The target is a YlxR family protein from a Chloroflexota bacterium. Its binding site runs along a helix and extends onto neighbouring strand and loop residues, mixing hydrophobic side chains with small polar ones and several charges.

Target sequence: MTSSHQRPKHIPTRMCISCRSTGAKRGLVRVVRTAEGRVAIDITGKRNGRGAYLCSNPSCWTTALERTSIQSALRLSTFTEEDRATLTSFARTLTLEQPMTSGDVSTRQHGG

The starting design was a helical minibinder of 89 residues: HHEELEALLLALQEASGTRREMAQELLEFFQKIIRRMEQGGGSPDAIFIEMIDKFREEIKNRGPKFSRIFIRLFQTMFVIFQDFKEANQ

Predicted structure:
């Protein structure tokens, strides 16, 4: 608890813009603003451009797309519906990695 | 067309670390789905959701040790396909 806390000027590692998780490196997906001002997904982490990270949890993508988190993090002038749809479609593939907690069955089953 | 497919295959192998046969198998699976989407009159969202569901069934049949690799391949293909759509203007 030093007084050096404050607005950190730099993030020590990659952090999800929705939940701020910094844990497993393999769990974050990078999105970037391209030179054309569009938004793309950077699977390899090698694409040039201002980037932001989202974890592999689909709910984090839903939250970011419903808010201005992506626009703010990438400093977007425009966030087109086409780019939003691309990110939305990609977020659906995340259910393959982390099933959204038995989305095909009711969760009312307990104790028997 | 064939050169594009080879570039896609190489990108999939590099991004996923998987062997050529599995990447090629997934590429063929994805191409079938793209063709269905082009032929269908249903909404793109509904077709894409169905594609994800069918793909989930496919990886369950392949065993758990390859699930993450196949998922990564699918995601990589999605991204590459979107890049090709943007570039073909």
């Amino acid at each position: 608890m030093t007084s050096s806390h404050q607005r950190p000027k730099h993030i020590p590692t990659r952090m999800c813009i929705s939940c701020r998780s910094t844990g497993a490196k393999r769990g974050l997906v990078r999105v970037v603003r391209t030179a054309e001002g569009r938004v793309a997904i950077d699977i390899t982490g090698k694409r040039n451009g201002r980037g932001a990270y989202l974890c592999s949890n689909p709910s984090c993508w839903t939250t970011a797309l419903e808010r201005t988190s992506i626009q703010s993090a990438l400093r977007l002038s425009t966030f087109t519906e086409e780019d939003r749809a691309t990110l939305t479609s990609f977020a659906r593939t995340l259910t393959l990695e982390q099933p959204m907690t038995s989305g095909d069955v009711s969760t009312r089953q307990h104790g028997g | 067309h064939h050169e594009e497919l080879e570039a896609l295959l190489l990108a999939l192998q590099e991004a996923s670390g998987t062997r050529r046969e599995m990447a090629q198998e997934l590429l063929e699976f994805f191409q079938k789905i793209i063709r269905r989407m082009e032929q269908g009159g249903g909404s793109p969202d509904a077709i894409f959701i169905e594609m994800i569901d069918k793909f989930r069934e496919e990886i369950k049949n392949r065993g758990p040790k390859f699930s993450r690799i196949f998922i990564r391949l699918f995601q990589t293909m999605f991204v590459i396909f979107q890049d090709f759509k943007e570039a073909n203007q």

The binder's third and fourth helices lay against the target's helix from Thr86 to Glu97, with the fourth also reaching the target's Arg38, Ile41, Ile43 and Arg47. Each trial mutated the best binder so far, called the parent. All structures and binding outcomes here were computed, not measured.

## Trial 1: Position 74

Glutamate went in place of Phe74, a fourth-helix residue that rested against the target's Thr93. Predicted affinity following this mutation turned out far lower. No reliable bound arrangement emerged, probably because burying a charge where an aromatic ring had been is costly. The starting design remained the parent.

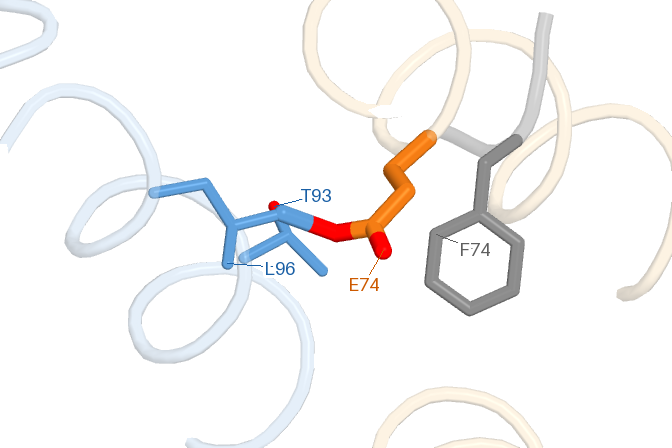
Glutamate (orange) in place of the binder's Phe74 (gray), with the target's Thr93 and Leu96 in blue. These views use one predicted model apiece and draw its polar contacts as dashes; the discussion ignores those that don't recur across predictions.

## Trial 2: Positions 49 and 67

This trial put asparagine in place of Ile49, which leaned on the target's Arg92 from the third helix, and arginine in place of Ser67, a fourth-helix residue with no lasting contact. The variant was predicted to be affinity-enhancing and became the parent.

Asn49 still lay against Arg92, while Arg67 grazed the target's Leu96. A polar amide may be a better neighbour for arginine than isoleucine is, but either mutation could have supplied the gain.

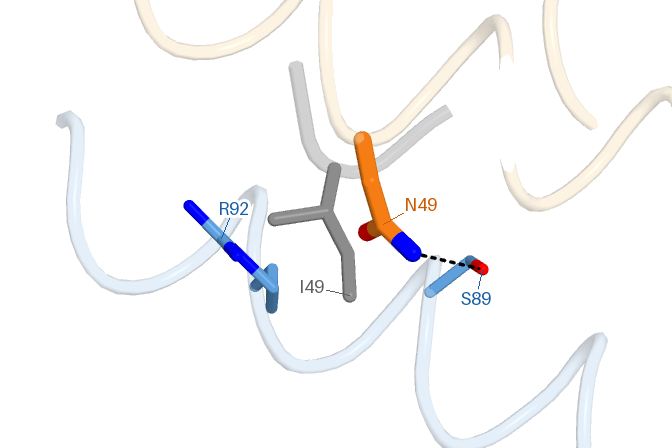
Asparagine in place of Ile49 near the target's Ser89 and Arg92, with the old binder overlaid on the new pose.

## Trial 3: Positions 74 and 83

Histidine went in place of Phe74, which now touched the target's Thr93 and Leu96, and glutamate in place of Asp83, which formed a salt bridge with the target's Arg47. Due to these mutations, the modelled interaction was severely undermined, and both were dropped.

The binder could not be placed with confidence. Histidine is aromatic but much more polar than phenylalanine, so position 74 may need a hydrophobic group, though the glutamate could share the blame.

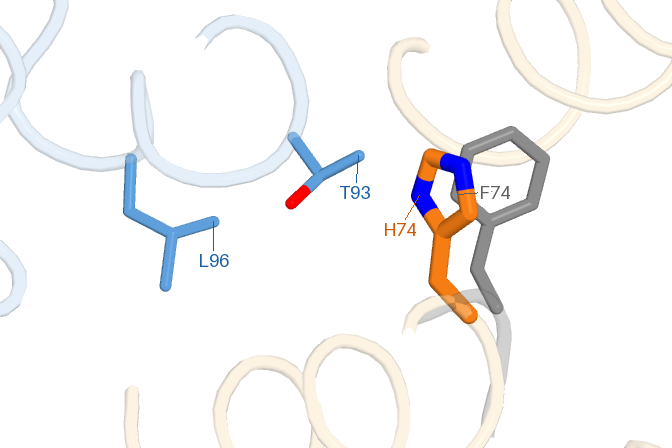
Histidine in place of Phe74, beside the target's Thr93 and Leu96.

## Trial 4: Position 79

Alanine was tried in place of Val79, which sat on the fourth helix against the target's Ile41 and Ile43. Introduced into this binder, it was a setback for predicted binding, so valine stayed.

Ala79 lost Ile41 and only brushed Ile43. A lone methyl group was probably too small to cover this hydrophobic patch.

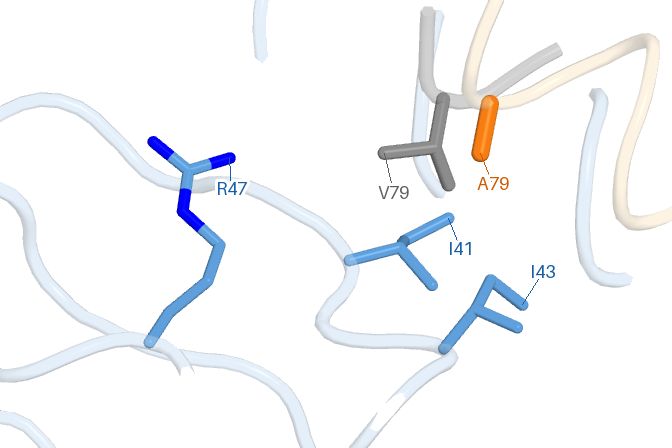
Alanine in place of Val79, with the target's Ile41, Ile43 and Arg47.

## Trial 5: Positions 67 and 75

Lysine went in place of Arg67, which skimmed the target's Leu96, and methionine in place of Gln75. From the fourth helix, that glutamine touched the target's Phe90 and hydrogen-bonded to its Thr93. After these mutations, the computed affinity was lower, and the parent stood.

Lys67 made the same faint contact as arginine. Met75 nestled among the target's Ile43, Phe90 and Leu94 without the hydrogen bond, and the binder's Arg72 lost its bond to the Ile43 backbone. Hydrophobic packing may not have repaid those polar losses, although the lysine's effect was not separated.

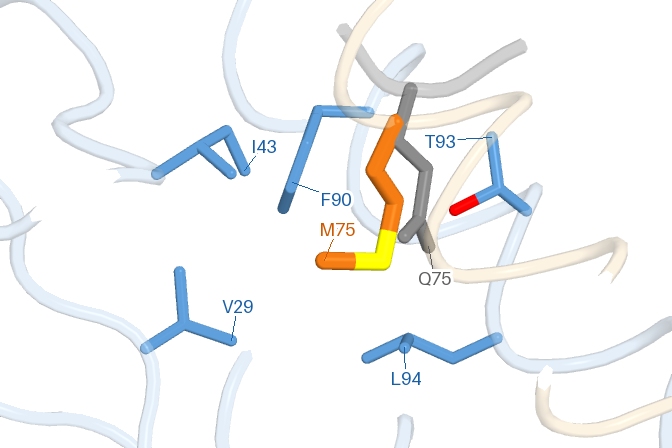
Methionine in place of Gln75, among the target's Ile43, Phe90, Thr93 and Leu94.

## Trial 6: Positions 56 and 75

This variant had phenylalanine in place of Arg56 and aspartate in place of Gln75, the partner of the target's Phe90 and Thr93. On the third helix, Arg56 had hydrogen-bonded to the side chain and backbone of the target's Thr95 and touched Leu96. After these mutations, the binder was expected to bind much more loosely, and neither was kept.

No convincing complex formed. Phenylalanine cannot reproduce arginine's hydrogen bonds, and aspartate is shorter than glutamine and charged, so either could have been responsible.

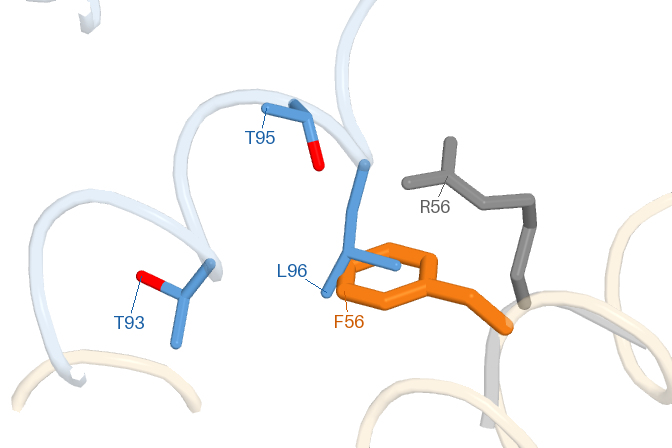
Phenylalanine in place of Arg56, overlaid on the parent's pose near the target's Thr93, Thr95 and Leu96.

## Trial 7: Position 60

Glutamine went in place of Lys60, a third-helix residue without a persistent target contact. Predicted affinity following the mutation turned out higher, and this design became the parent.

Gln60 made no stable contact either, so the contacts do not explain the gain.

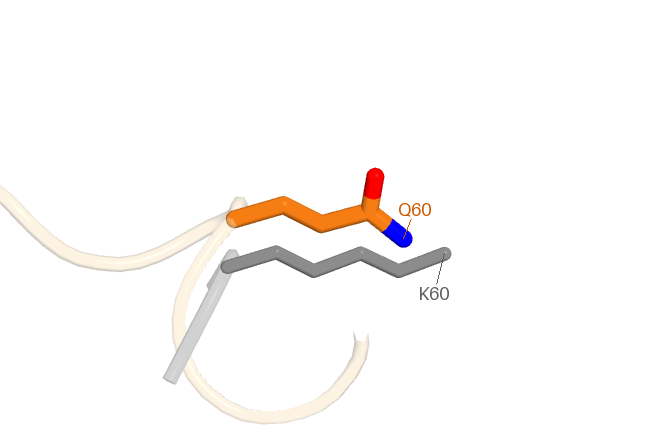
Glutamine in place of Lys60, with no target residue near enough to show.

## Trial 8: Position 75

Phenylalanine was put in place of Gln75, which in this parent touched the target's Phe90 and hydrogen-bonded to its Thr93 and Glu97. The variant was predicted to be strongly affinity-lowering and was discarded.

Its position on the target was uncertain. As the only mutation, this one showed that position 75 mattered in itself. The rigid ring probably crowded the site while removing the amide's hydrogen bonds.

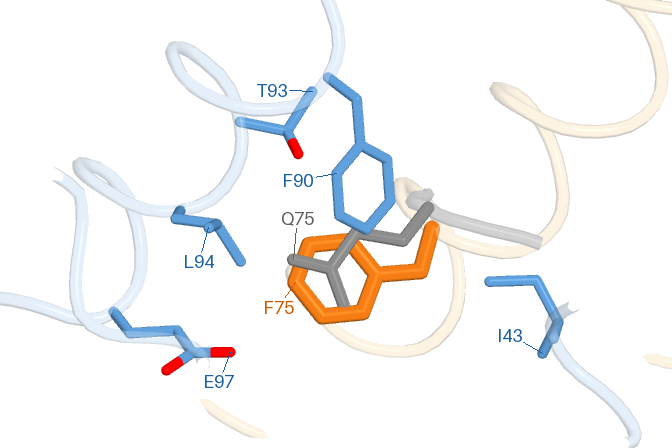
Phenylalanine in place of Gln75, with the target's Ile43, Phe90, Thr93, Leu94 and Glu97.

## Trial 9: Positions 78 and 83

On the fourth helix, alanine went in place of Phe78, which covered the target's Thr86, Ser89 and Phe90, and glutamate in place of Asp83, the partner of the target's Arg47. Due to this pair, the modelled interaction was undermined, and the parent was retained.

The binder shifted, and Ala78 had no consistent contact, whereas Glu83 preserved the salt bridge. That makes the missing ring the likelier cause.

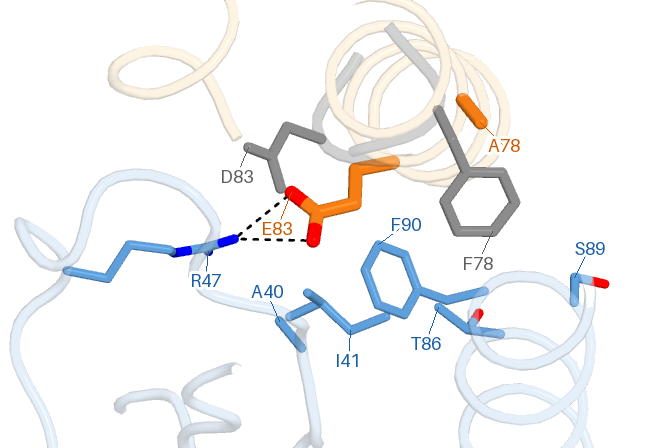
Alanine in place of Phe78 and glutamate in place of Asp83, with the target's Arg47, Thr86, Ser89 and Phe90.

## Trial 10: Positions 52 and 56

The third helix received leucine in place of Ile52, which touched the target's Arg92 and Leu96, and tyrosine in place of Arg56, which bonded to the target's Thr95 and also met Leu96. Introduced together, they were a large setback for predicted binding and were dropped.

Leu52 kept only Arg92, and Tyr56 lay on Thr95 and Leu96 without hydrogen bonds. The binder moved, gaining polar links to the target's Ser89 and Arg92, but its Phe55 and Phe74 left Leu96 and its Val79 left the target's Ile41. Lost bonds and disturbed packing plausibly outweighed the gains.

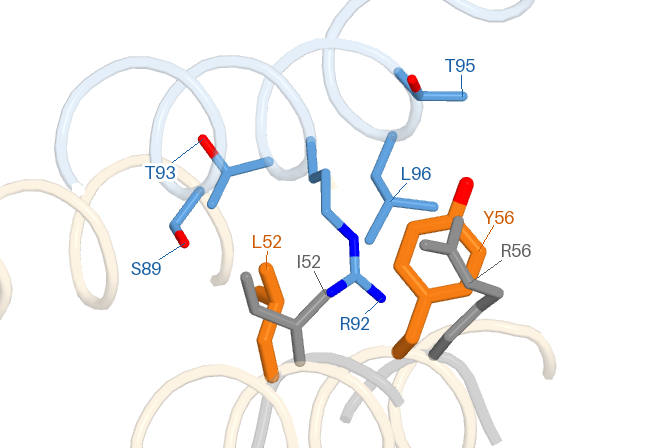
Leucine in place of Ile52 and tyrosine in place of Arg56 near the target's Arg92, Thr95 and Leu96, with the old binder overlaid on the new pose.

## Trial 11: Position 44

Alanine went in place of Pro44, which sat early in the third helix with no regular target contact. After the mutation, the computed affinity was lower, so proline stayed.

Ala44 found no partner either, leaving the result unexplained by contacts. Proline often suits the start of a helix and may have helped hold the binder's shape.

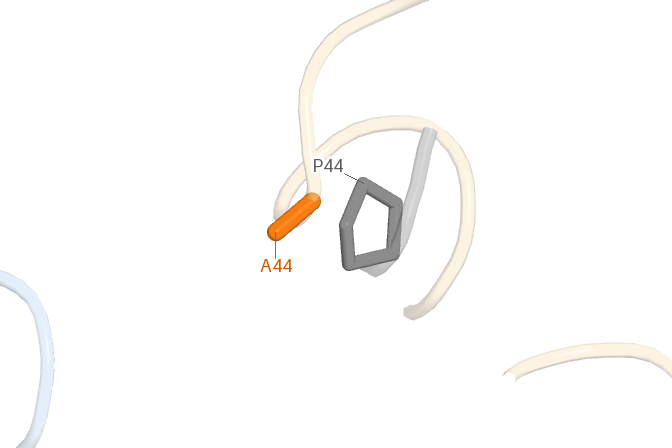
Alanine in place of Pro44, with no target residue close enough to draw.

## Trial 12: Positions 75 and 82

Lysine went in place of Gln75, which engaged the target's Phe90, Thr93 and Glu97, and phenylalanine in place of Gln82, which met the target's Thr86 two turns further along. After these mutations, the binder was expected to bind far more loosely, and the parent stood.

There was no dependable complex to inspect. A partly buried charge at position 75 is a plausible cause, though the added bulk at 82 may have contributed.

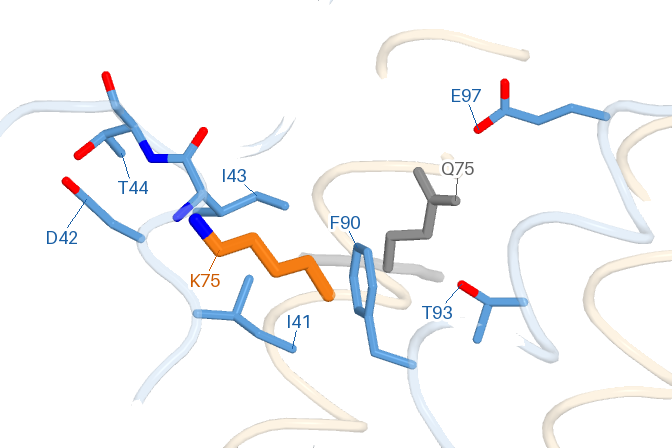
Lysine in place of Gln75, overlaid on the parent's pose near the target's Ile43, Phe90, Thr93 and Glu97.

## Trial 13: Positions 55 and 75

This trial combined methionine in place of Phe55, a third-helix contact for the target's Leu96, with glutamate in place of Gln75, bonded to the target's Thr93 and Glu97. Predicted affinity following the pair turned out much lower, and neither was carried forward.

The model gave no trustworthy placement. Glutamate has nearly glutamine's shape but lacks its hydrogen-bond donor and might repel Glu97. The methionine's share is unknown.

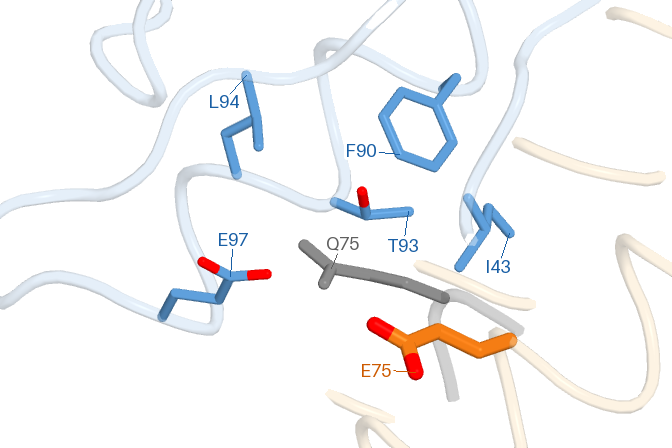
Glutamate in place of Gln75, with the target's Ile43, Phe90, Thr93, Leu94 and Glu97.

## Trial 14: Positions 74 and 78

Asparagine went in place of Phe74, which lay on the target's Thr93 and Leu96, and tyrosine in place of Phe78, which spanned the target's Thr86, Ser89 and Phe90. The variant was predicted to be sharply affinity-lowering and was set aside.

No clear binding mode remained. Both mutations brought polar groups to closely packed positions, where they may have shed water without finding new partners.

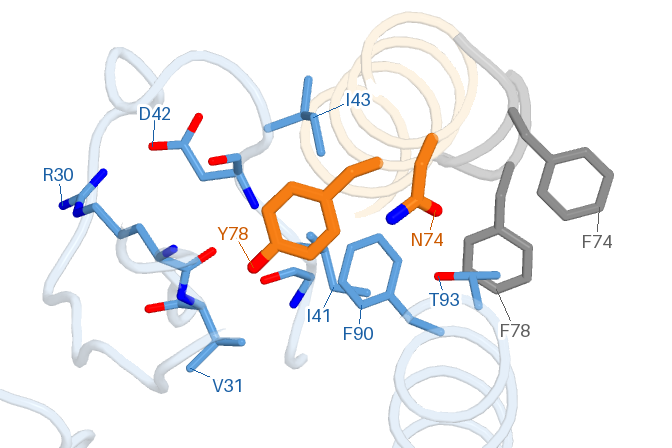
Asparagine in place of Phe74 and tyrosine in place of Phe78, overlaid on the parent's pose near the target's Ile41, Ile43, Phe90 and Thr93.

## Trial 15: Position 15

Glutamine was tried in place of Ala15, a first-helix residue that just reached the target's Thr44. Due to this mutation, the modelled interaction was undermined, and alanine stayed.

Gln15 lost that light touch, while the binder's Gln60 picked up the target's Met100. These small changes offer no clear explanation.

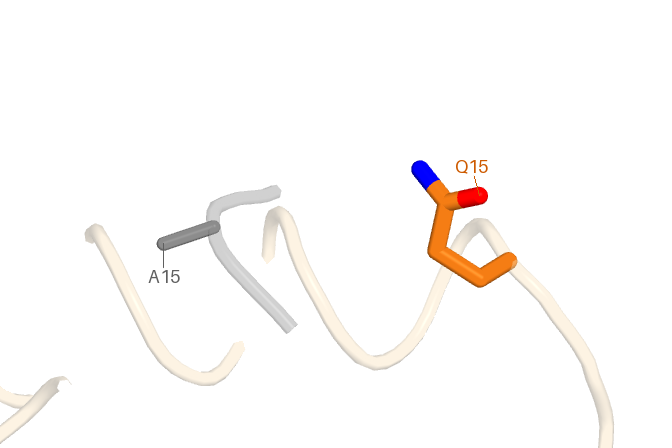
Glutamine in place of Ala15, with the old binder overlaid on the new pose and no target residue near enough to show.

## Trial 16: Positions 45 and 71

Asparagine went in place of Asp45, which grazed the target's Arg92 from the third helix, and alanine in place of Ile71, which pressed on the target's Leu96 and Glu97 from the fourth. Introduced into this binder, the pair was a large improvement for predicted binding and gave the new parent.

Asn45 settled against the target's Ser89, and Ala71 kept both of isoleucine's partners. The binder's Asn49 gained a hydrogen bond to Ser89 and its Asp53 a salt bridge to Arg92, although its Arg56 also drew near that positive charge. Meanwhile, the binder's Phe48 left Ser89, and its Ile52 and Phe55 left Leu96. Less bulk at 71, a neutral residue at 45, or both may have let the helices seat more favorably.

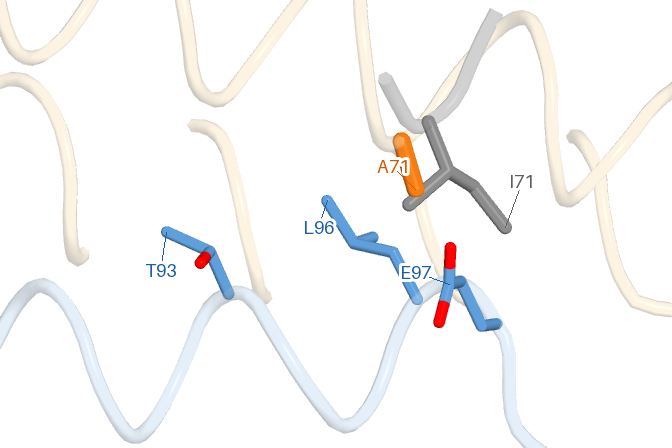
Alanine in place of Ile71, with the target's Thr93, Leu96 and Glu97.

## Trial 17: Positions 69 and 74

The fourth helix received tyrosine in place of Ile69, which had no sustained target contact, and leucine in place of Phe74, which rested on the target's Thr93 and Leu96. After these mutations, the computed affinity was lower, and the parent was kept.

Tyr69 found no partner, and Leu74 only skimmed Thr93 and Leu96. The binder's Ile52 regained Leu96, its Phe78 reached the target's Ile41, and its Gln82 traded the target's Thr86 for Ala40. Leucine probably filled the ring's space incompletely, though the tyrosine may also have mattered.

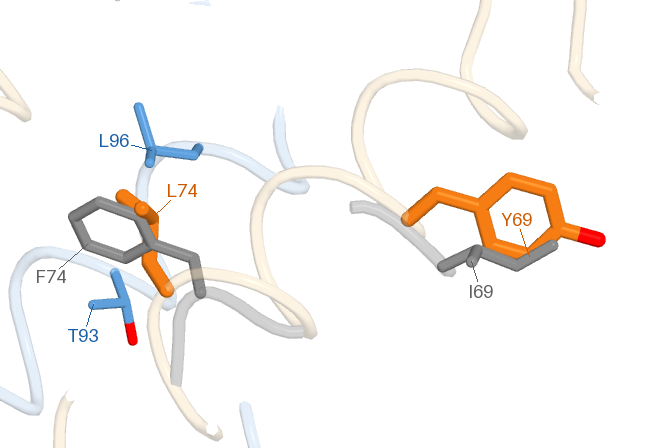
Leucine in place of Phe74 and tyrosine in place of Ile69, with the target's Thr93 and Leu96.

## What the target wants

The best design overall came from trial 16 and carried Asn45, Asn49, Gln60, Arg67 and Ala71. Its predicted binding was far better than the starting design's, and its interface was modelled with confidence.

Final sequence: HHEELEALLLALQEASGTRREMAQELLEFFQKIIRRMEQGGGSPNAIFNEMIDKFREEIQNRGPKFRRIFARLFQTMFVIFQDFKEANQ

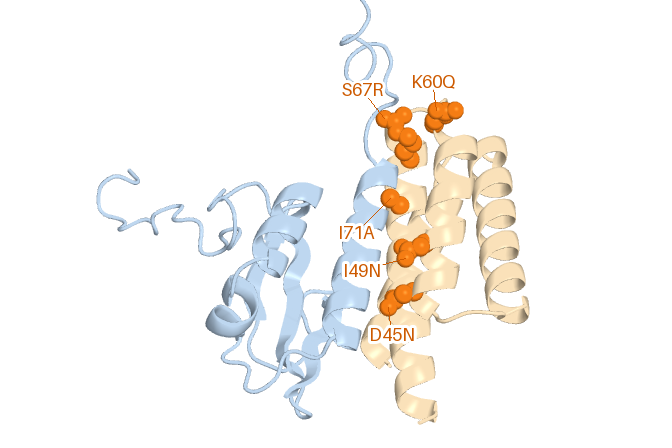
The final complex, with the target in pale blue, the binder in pale orange and side chains that differ from the start as orange spheres.

The predictions favor an interface built around the binder's fourth helix. Phenylalanines at 74 and 78 covered the target's helix, and Val79 had enough hydrophobic bulk to reach the target's Ile41 and Ile43. Among them, Gln75 offered a neutral amide to the target's Thr93, and every variant that replaced it fared worse.

Around this core, the favored design used polar side chains. The binder's Asn45, Asn49 and Asp53 faced the target's Ser89 and Arg92, and its Arg56 bonded to the target's Thr95. Its Glu4 and Asp83 paired with the target's Arg47, and its Glu86 with the target's Arg38, though no salt bridge was tested alone. Of the retained mutations, only Gln60 was isolated, while Asn49 came with Arg67 and Asn45 with the small Ala71.

The predictions argue against polar or charged residues at binder position 74, charges or an aromatic ring at 75, and trimming 78 or 79 to alanine. Aromatic residues at 56 also appeared only in much poorer variants. Even Pro44 and Ala15, with little or no target contact, were favored over the replacements tried.